Mutations in a nanobody directed at a RimJ/RimL family acetyltransferase

The site posed a problem of mixed chemistry: its strands and loops set aromatic and aliphatic groups, which favor burial, beside charged side chains and backbone amides, which need polar partners once water is displaced. The target was a RimJ/RimL family protein N-acetyltransferase from Bacteroidota, possibly a single domain of it, and the binder was a 125-residue nanobody. All structures and changes in binding reported here were predicted, not measured.

Target sequence: MKILTESDRIYLREILPTDKHAMFELDSDPEVHTFLGNHPVKTIEEAVHQIEFIRDQYVKNGVGRLAIIEKSTNEFVGWAGLKLMTTPVNNRFGHYDLGYRLIKRYWGKGFATEAAYASLSYGFSTLGITEIYAIADCRNEASKKVLEKSGLKCVEQFDYEGVPHHWFEITKDVFQELKRNKS

Starting nanobody: QVQLVESGGGLVQAGGSLRLACIASGRTSSINTVAWFRQAPGKEREFVAAILFKLDFAYYGESVKGRFTISRDNAKNTVYLQMNRLKPEDTAVYFCAANTNGFGGSVGPSGYDFWGQGTQVTVSS

Predicted starting complex, target first:
């Protein structure tokens, strides 16, 4: 097992085929999909296909969403990390998107912020990425707070598939300055 | 400080081919993405294709996908646009554009800091 990045309470590793039950728990929950078009998966086979899709991205792009594992329990919390966007979002393509999605019982505990920050550190320090982006439905206040706490700035609003979204950005230089200011 | 010069434009019959070149000079090692745009009379600039240098990844506008190929020759600081099966609707001034920031491209002109002066492509019926 290869740990790619970590924080105080969690580590991030590649999603594995053996995560299928946890991925199904995550992606079958309608509340997890409230701001994602509300299309939760209905079968474990769909979760398996999602894992295969993500693992293909590790091979093709050298990067993809990672499993969030709580250190104290070794339990699957959700996924987070970077994705290479190969089709346009807000007129941009070939950029790295930060995302995360947590099983509901882990909400409100700061895990999303830890995972987002660990993902930024991995992207900027290990992968040599200089700019990272994110989007969130304008109604999704929880996601906006996570992104802002992680150091991303909302710089504009755009229409994504008919729904207003915020566009967030952070540069490596800004991230390094934020690291310097933490005690 | 990047300068871009296009070449290879001209008149061609429908169904024919042309190869455009975008030759870069100046601080060429800082270039991250080169894109081609085109502008027909009375129309906005339209995204044609882009190549991302770090990823060696190409992206194509829907109207040219399957007919045009973007490539680069790093030794010559040149990006090519191979245009096959040309149609009268492809008639336009073709511009190359570059950015030196970020690791991505844009389908919008505002994503690019440096522009060539353009080369005319005319496709007769």
């Amino acid at each position: 097992m290869k740990i790619l990045t970590e924080s105080d309470r969690i580590y991030l590793r590649e999603i594995l085929p053996t995560d299928k039950h946890a991925m199904f728990e995550l992606d079958s929950d309608p509340e997890v999909h409230t701001f994602l078009g509300n299309h939760p998966v209905k079968t474990i086979e769909e979760a398996v296909h999602q894992i295969e899709f993500i693992r293909d991205q590790y091979v093709k792009n050298g990067v993809g969403r990672l499993a969030i594992i709580e250190k104290s329990t070794n339990e699957f919390v959700g996924w987070a990390g970077l994705k290479l966007m190969t089709t346009p979002v807000n007129n941009r393509f070939g950029h790295y998107d930060l995302g995360y999605r947590l099983i509901k019982r882990y909400w409100g505990k700061g895990f999303a912020t830890e995972a987002a920050y660990a993902s930024l550190s991995y992207g900027f320090s290990t992968l040599g990425i200089t700019e990272i982006y994110a989007i969130a439905d304008c109604r999704n206040e929880a996601s906006k707070k996570v992104l802002e706490k992680s150091g991303l700035k909302c710089v504009e609003q755009f229409d994504y598939e008919g729904v207003p979204h915020h566009w967030f950005e952070i540069t490596k230089d800004v991230f390094q300055e934020l690291k310097r200011n933490k005690s | 400080q990047v300068q871009l010069v296009e070449s290879g434009g001209g008149l061609v019959q429908a169904g024919g081919s042309l190869r455009l070149a975008c030759i870069a000079s100046g601080r060429t090692s800082s270039i991250n993405t080169v894109a081609w745009f085109r502008q027909a009379p009375g129309k906005e600039r339209e995204f044609v294709a882009a190549i991302l240098f770090k990823l060696d990844f190409a992206y194509y506008g829907e109207s040219v996908k399957g007919r045009f190929t973007i490539s680069r020759d790093n030794a010559k600081n040149t990006v090519y646009l191979q245009m096959n099966r040309l149609k009268p609707e492809d008639t336009a001034v073709y511009f190359c554009a570059a950015n030196t920031n970020g690791f991505g491209g844009s389908v919008g002109p505002s994503g690019y800091d440096f522009w060539g002066q353009g080369t005319q492509v005319t496709v007769s019926s």

Residues were numbered sequentially along each chain, not by an antibody scheme. All mutations were in the binder, and each mutant was compared with the parent sequence, the best design up to that point.

1. Leu52Trp and Tyr59Val changed CDR2, where Leu52 lay against target Phe93 and Gly94, and Tyr59 against target Pro88 and Phe93. The predicted outcome was a loss of affinity. Val59 kept its partners, but Trp52 traded target Phe93 for Leu84. Binder Phe47 also left that ring, while binder Lys54 gained a hydrogen bond to target Tyr96. Thinner cover over Phe93 may have been the cost.

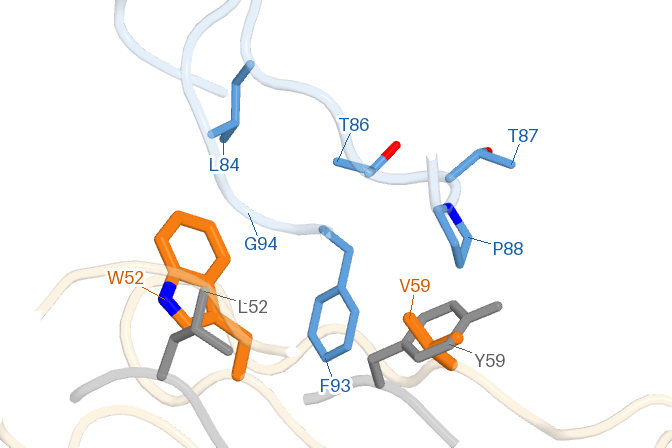
Tyr59Val and Leu52Trp near target Leu84, Pro88, Phe93 and Gly94, with old side chains gray, new ones orange and target residues blue. Throughout, dashed lines are the polar contacts of just the one model drawn; a bond that most other predictions lack is treated as absent in the text.

2. Leu52Trp was combined with Gly105Trp and Val107His in CDR3. Leu52 touched target Phe93 and Gly94. Gly105 and Val107 made backbone-to-backbone hydrogen bonds with target Phe93 and Asn91, respectively, and Val107 rested on both residues. Modelling suggested much poorer binding. No reliable pose emerged; bulky rings may have crowded the closely paired backbones.

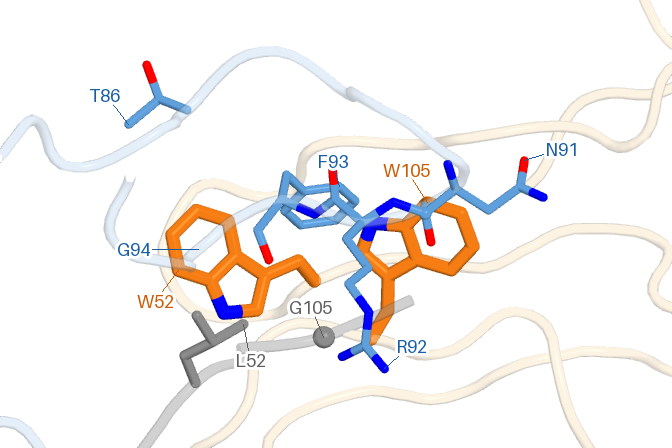
Gly105Trp and Leu52Trp near target Asn91, Arg92, Phe93 and Gly94.

3. Leu52His and Gly104Gln replaced the leucine on target Phe93 and Gly94 and a glycine that only grazed them. Together they yielded a binder predicted to be looser. Gln104 reached target Arg92 and hydrogen-bonded to His95 and Tyr133, but His52 merely brushed Gly94, and binder Phe47 left target Phe93. The new polar contacts apparently did not repay the lost hydrophobic packing.

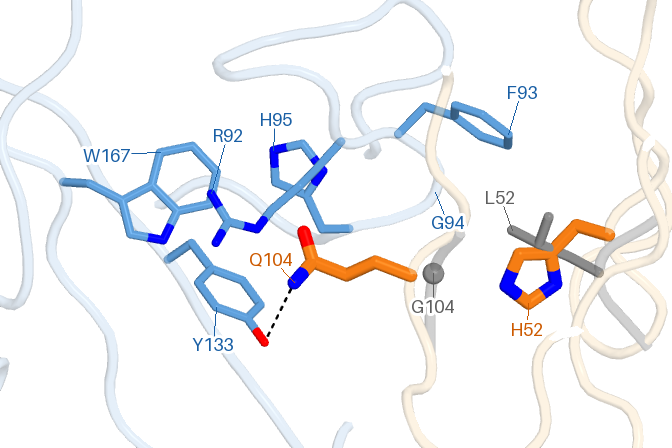
Gly104Gln and Leu52His near target Arg92, Phe93, Gly94, His95 and Tyr133.

4. Leu52Phe, Gly104Ala and Tyr112Asn altered Leu52, packed against target Phe93 and Gly94, along with Gly104, which skimmed both, and Tyr112, which skimmed Phe93. The computed effect on binding was strongly unfavorable. Phe52 retained only Phe93, Ala104 settled on target Gly94 and His95, and Asn112 had no stable partner. Binder Phe47 again lost its contact. These modest shifts did not explain so large a decline.

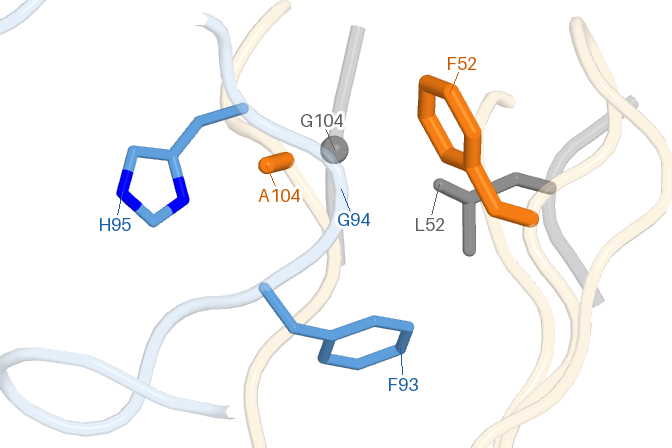
Leu52Phe and Gly104Ala near target Phe93, Gly94 and His95.

5. Gly102Asp and Ser106Ile replaced a glycine in faint contact with target Glu131 and a serine hydrogen-bonded to the backbone of target Asn91. The mutant's affinity was estimated to be far below that of the parent sequence. Ile106 touched Asn91 but had no hydroxyl for the bond, and Asp102 only grazed target Thr130. Although binder Phe103 gained packing on Glu131, the missing bond and repulsion between carboxylates were plausible penalties.

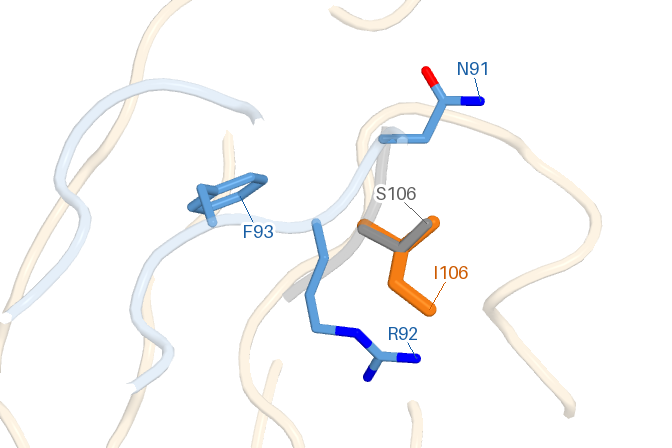
Ser106Ile near target Asn91, Arg92 and Phe93.

6. Ala50Phe, Leu55Asn and Gly102His changed residues that sat on target Phe93, sat on Leu84 and brushed Glu131, respectively. A large loss of affinity was predicted, and the binder could not be placed with confidence. A phenyl ring may not have fitted where a methyl met Phe93, and an amide would be a poor partner for Leu84, but neither effect was isolated.

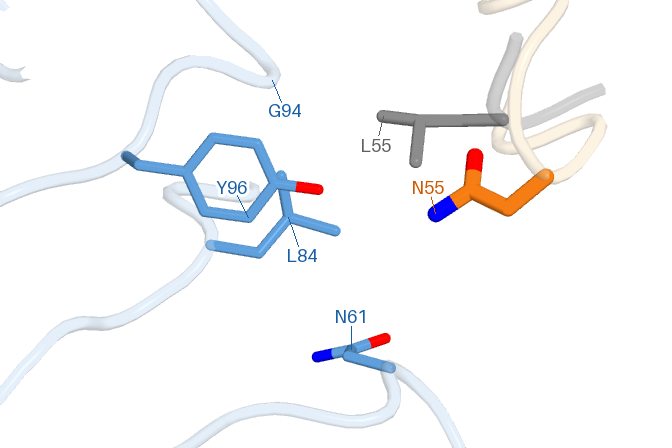
Leu55Asn near target Asn61, Leu84, Gly94 and Tyr96.

7. Tyr59Leu and Gly104Arg replaced the tyrosine on target Pro88 and Phe93 and the glycine at the edge of target Phe93 and Gly94. The calculation pointed to poorer binding. Leu59 kept the same partners and Arg104 lay along target Gly94 and His95, so the contacts offered no clear cause. Leucine may have covered less surface, or arginine may have been unwelcome near target Arg92.

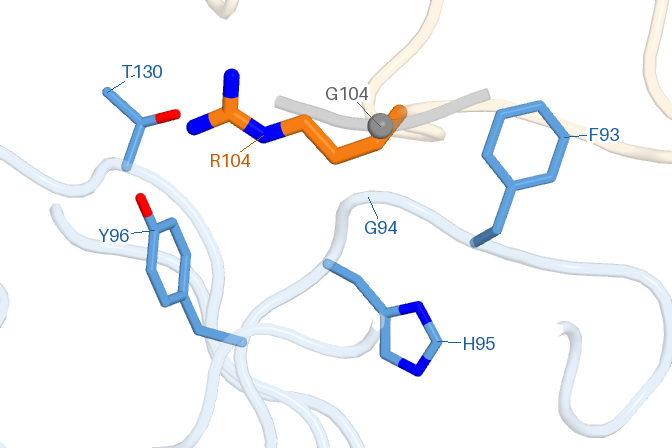
Gly104Arg near target Phe93, Gly94, His95 and Tyr96.

8. Gly102Ser and Phe103Ala changed CDR3 residues that lightly touched target Glu131 and His95, respectively. The pair gave a binder predicted to be tighter, which became the parent sequence. Ser102 hydrogen-bonded to target Arg92 and Glu131, and the backbone of Ala103 bonded to Glu131. A hydroxyl can both donate and accept, which suits oppositely charged partners, and removing the ring may have let the loop approach. Their contributions were not separated.

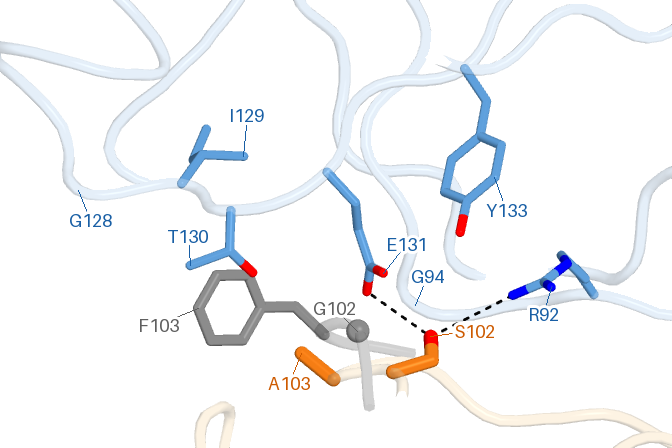
Phe103Ala and Gly102Ser near target Arg92, Thr130, Glu131 and Tyr133.

9. Gly105Asn and Val107Phe enlarged the residues paired with the backbone of target Phe93 and Asn91; Val107 also packed against both. The modelled effect on binding was highly unfavorable. The backbone bonds survived, Asn105 leaned on Phe93 and Phe107 reached target Pro88. However, the pose shifted: binder Tyr59 bonded to the backbone of target Thr86, while binder Phe47 and Leu52 came off Phe93. The added bulk probably displaced the surrounding packing.

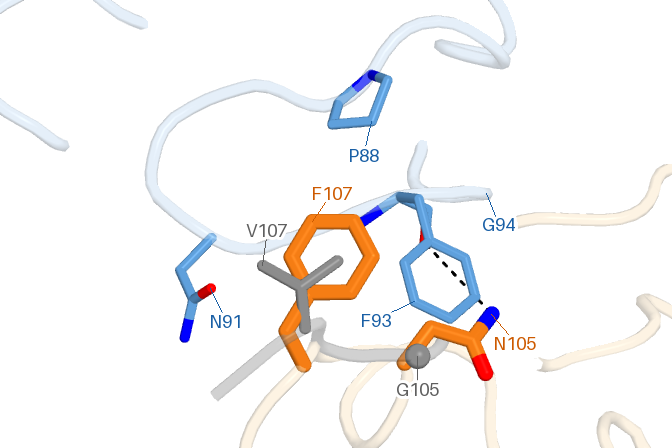
Val107Phe and Gly105Asn near target Pro88, Asn91, Phe93 and Gly94.

10. Phe57Leu, Ala58Lys and Gly104Ser were made together. Phe57 rested on target Thr86, Ala58 had no lasting contact, and Gly104 grazed target Phe93, Gly94 and Glu131. Affinity was estimated to exceed that of the parent sequence, and all three mutations were carried forward. Leu57 stayed on Thr86 and Lys58 remained free, while Ser104 packed against target Arg92 and His95 and hydrogen-bonded to Arg92. Binder Tyr59 gained target Thr87, and binder Val107 gained Pro88. This closer fit may have been the benefit. Binder Phe47 left target Phe93 here too, so that contact seemed dispensable.

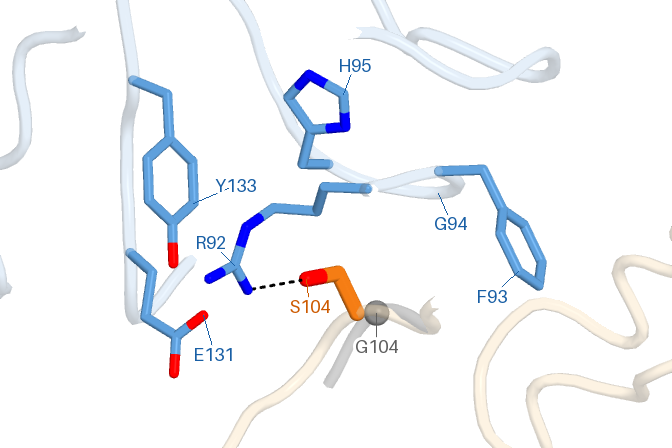
Gly104Ser near target Arg92, Phe93, His95 and Glu131.

11. Leu52Tyr, Leu55Asn and Ser106Asp replaced the leucine on target Phe93 and Gly94, the leucine on Leu84, and the serine bonded to the Asn91 backbone. The predicted result was a steep loss of affinity, with no dependable pose. The mutations presumably disturbed hydrophobic packing and removed a hydrogen-bond donor at once, although their shares were unknown.

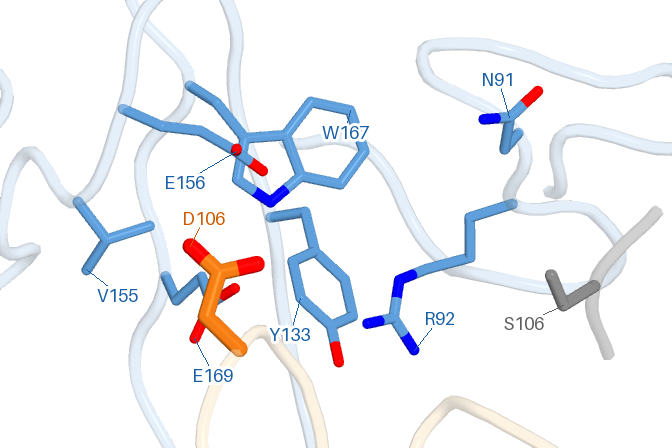
Ser106Asp, with the mutant laid onto the earlier design's pose, near target Asn91, Arg92, Tyr133 and Glu169.

12. Lys58Pro and Ser104Ala changed a lysine without a steady partner and the serine that bonded to target Arg92 and packed on Arg92 and His95. Modelling suggested essentially unchanged binding, and the parent sequence was kept. Pro58 also lacked a partner. Ala104 preserved the packing without the bond, and binder Ser102 switched from target Arg92 to Tyr133. Small size thus seemed more important at 104 than the hydroxyl, though new contacts, including binder Leu57 on target Phe93, could have compensated.

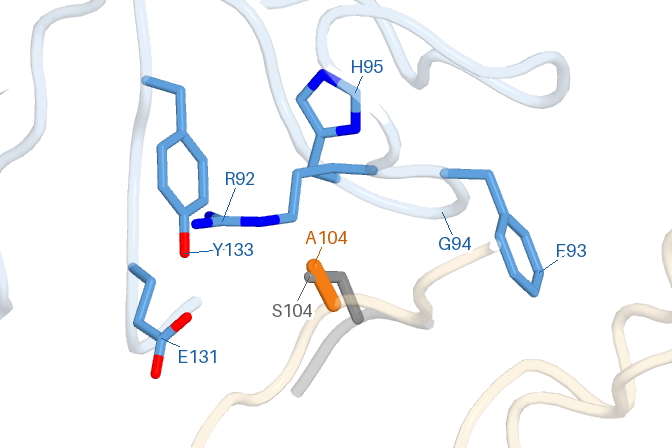
Ser104Ala near target Arg92, His95, Glu131 and Tyr133.

13. Leu57Tyr and Tyr59Thr altered the leucine on target Thr86 and the tyrosine spanning target Thr87, Pro88 and Phe93. They produced a binder expected to be looser. Tyr57 bonded to the Thr86 backbone and reached Phe93, but Thr59 held only Phe93. Uncovering Thr87 and Pro88 likely outweighed the gain, since proline packs well against an aromatic face.

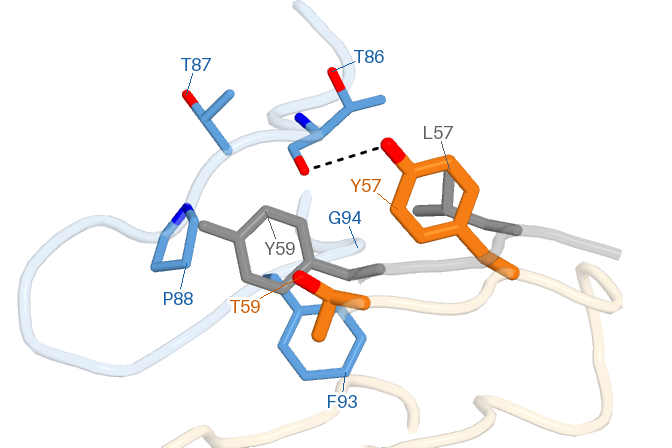
Leu57Tyr and Tyr59Thr near target Thr86, Thr87, Pro88 and Phe93.

14. Tyr59Arg, Ser104Phe and Tyr112Met replaced Tyr59 on target Thr87, Pro88 and Phe93, Ser104 on target Arg92 and His95, and Tyr112 at the fringe of Phe93. The predicted effect on binding was unfavorable. Arg59 retained only Phe93, and Met112 made no steady contact. Phe104 extended to target Tyr133, but binder Ser102 and Ala103 lost their hydrogen bonds to the target, suggesting that the ring had pushed the loop away.

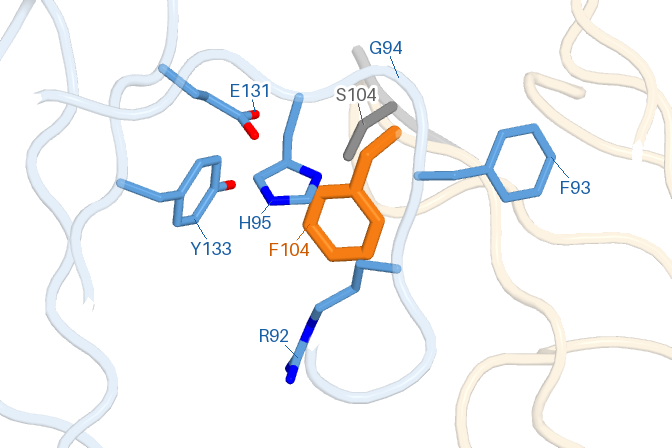
Ser104Phe near target Arg92, His95, Glu131 and Tyr133.

15. Tyr59Leu, Ser102Asp and Val107Asp changed the tyrosine on target Thr87, Pro88 and Phe93, the serine bonded to Arg92 and Glu131, and the valine against Pro88, Asn91 and Phe93. Estimated affinity fell far below that of the parent sequence, and no trustworthy pose was found. Placing carboxylates beside target Glu131 and against a largely nonpolar patch was probably costly.

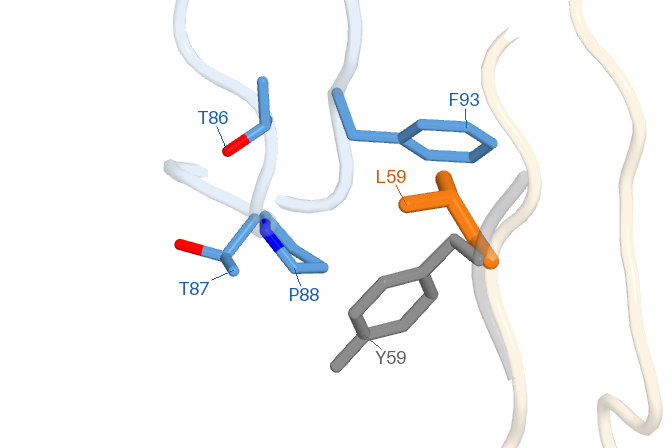
Tyr59Leu, with the mutant laid onto the earlier design's pose, near target Thr86, Thr87, Pro88 and Phe93.

The best design was mutant 10, carrying Phe57Leu, Ala58Lys, Gly102Ser, Phe103Ala and Gly104Ser. It was predicted to bind far better than the starting nanobody, with a confidently modelled interface.

Final sequence: QVQLVESGGGLVQAGGSLRLACIASGRTSSINTVAWFRQAPGKEREFVAAILFKLDLKYYGESVKGRFTISRDNAKNTVYLQMNRLKPEDTAVYFCAANTNSASGSVGPSGYDFWGQGTQVTVSS

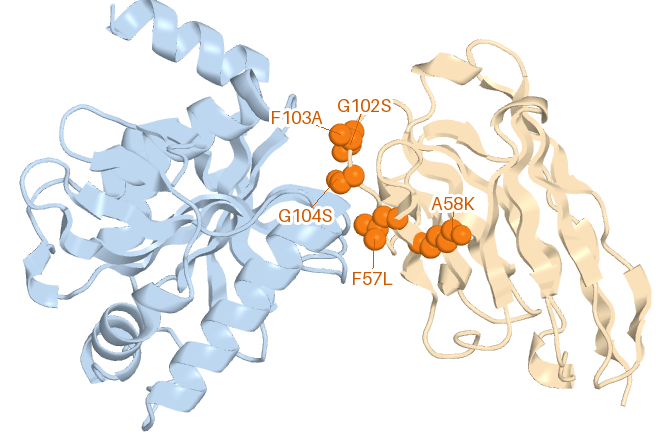
The final complex, with the target pale blue, the binder pale orange and side chains that differ from the start as orange spheres.

Overall, the predictions favored a close hydrophobic fit around target Phe93, supplied by binder Ala50, Leu52, Tyr59 and Val107. Leucines at binder positions 55 and 57 covered target Leu84 and Thr86, while position 58 appeared tolerant. In CDR3, Gly105 and Val107 paired with the target backbone, and the Ser106 hydroxyl bonded to the backbone of target Asn91. Toward target Arg92, His95 and Glu131, small neutral residues were preferred: serine at 102, alanine at 103, and serine or alanine at 104.

Because mutations came in groups, the warnings were inferences. The predictions argued against rings at binder position 52, replacement of Tyr59, bulk at 104, 105 or 107, loss of Leu55 or Ser106, and aspartate at 102, 106 or 107. They favored small polar additions that left the packing on target Phe93 and the backbone pairing in place.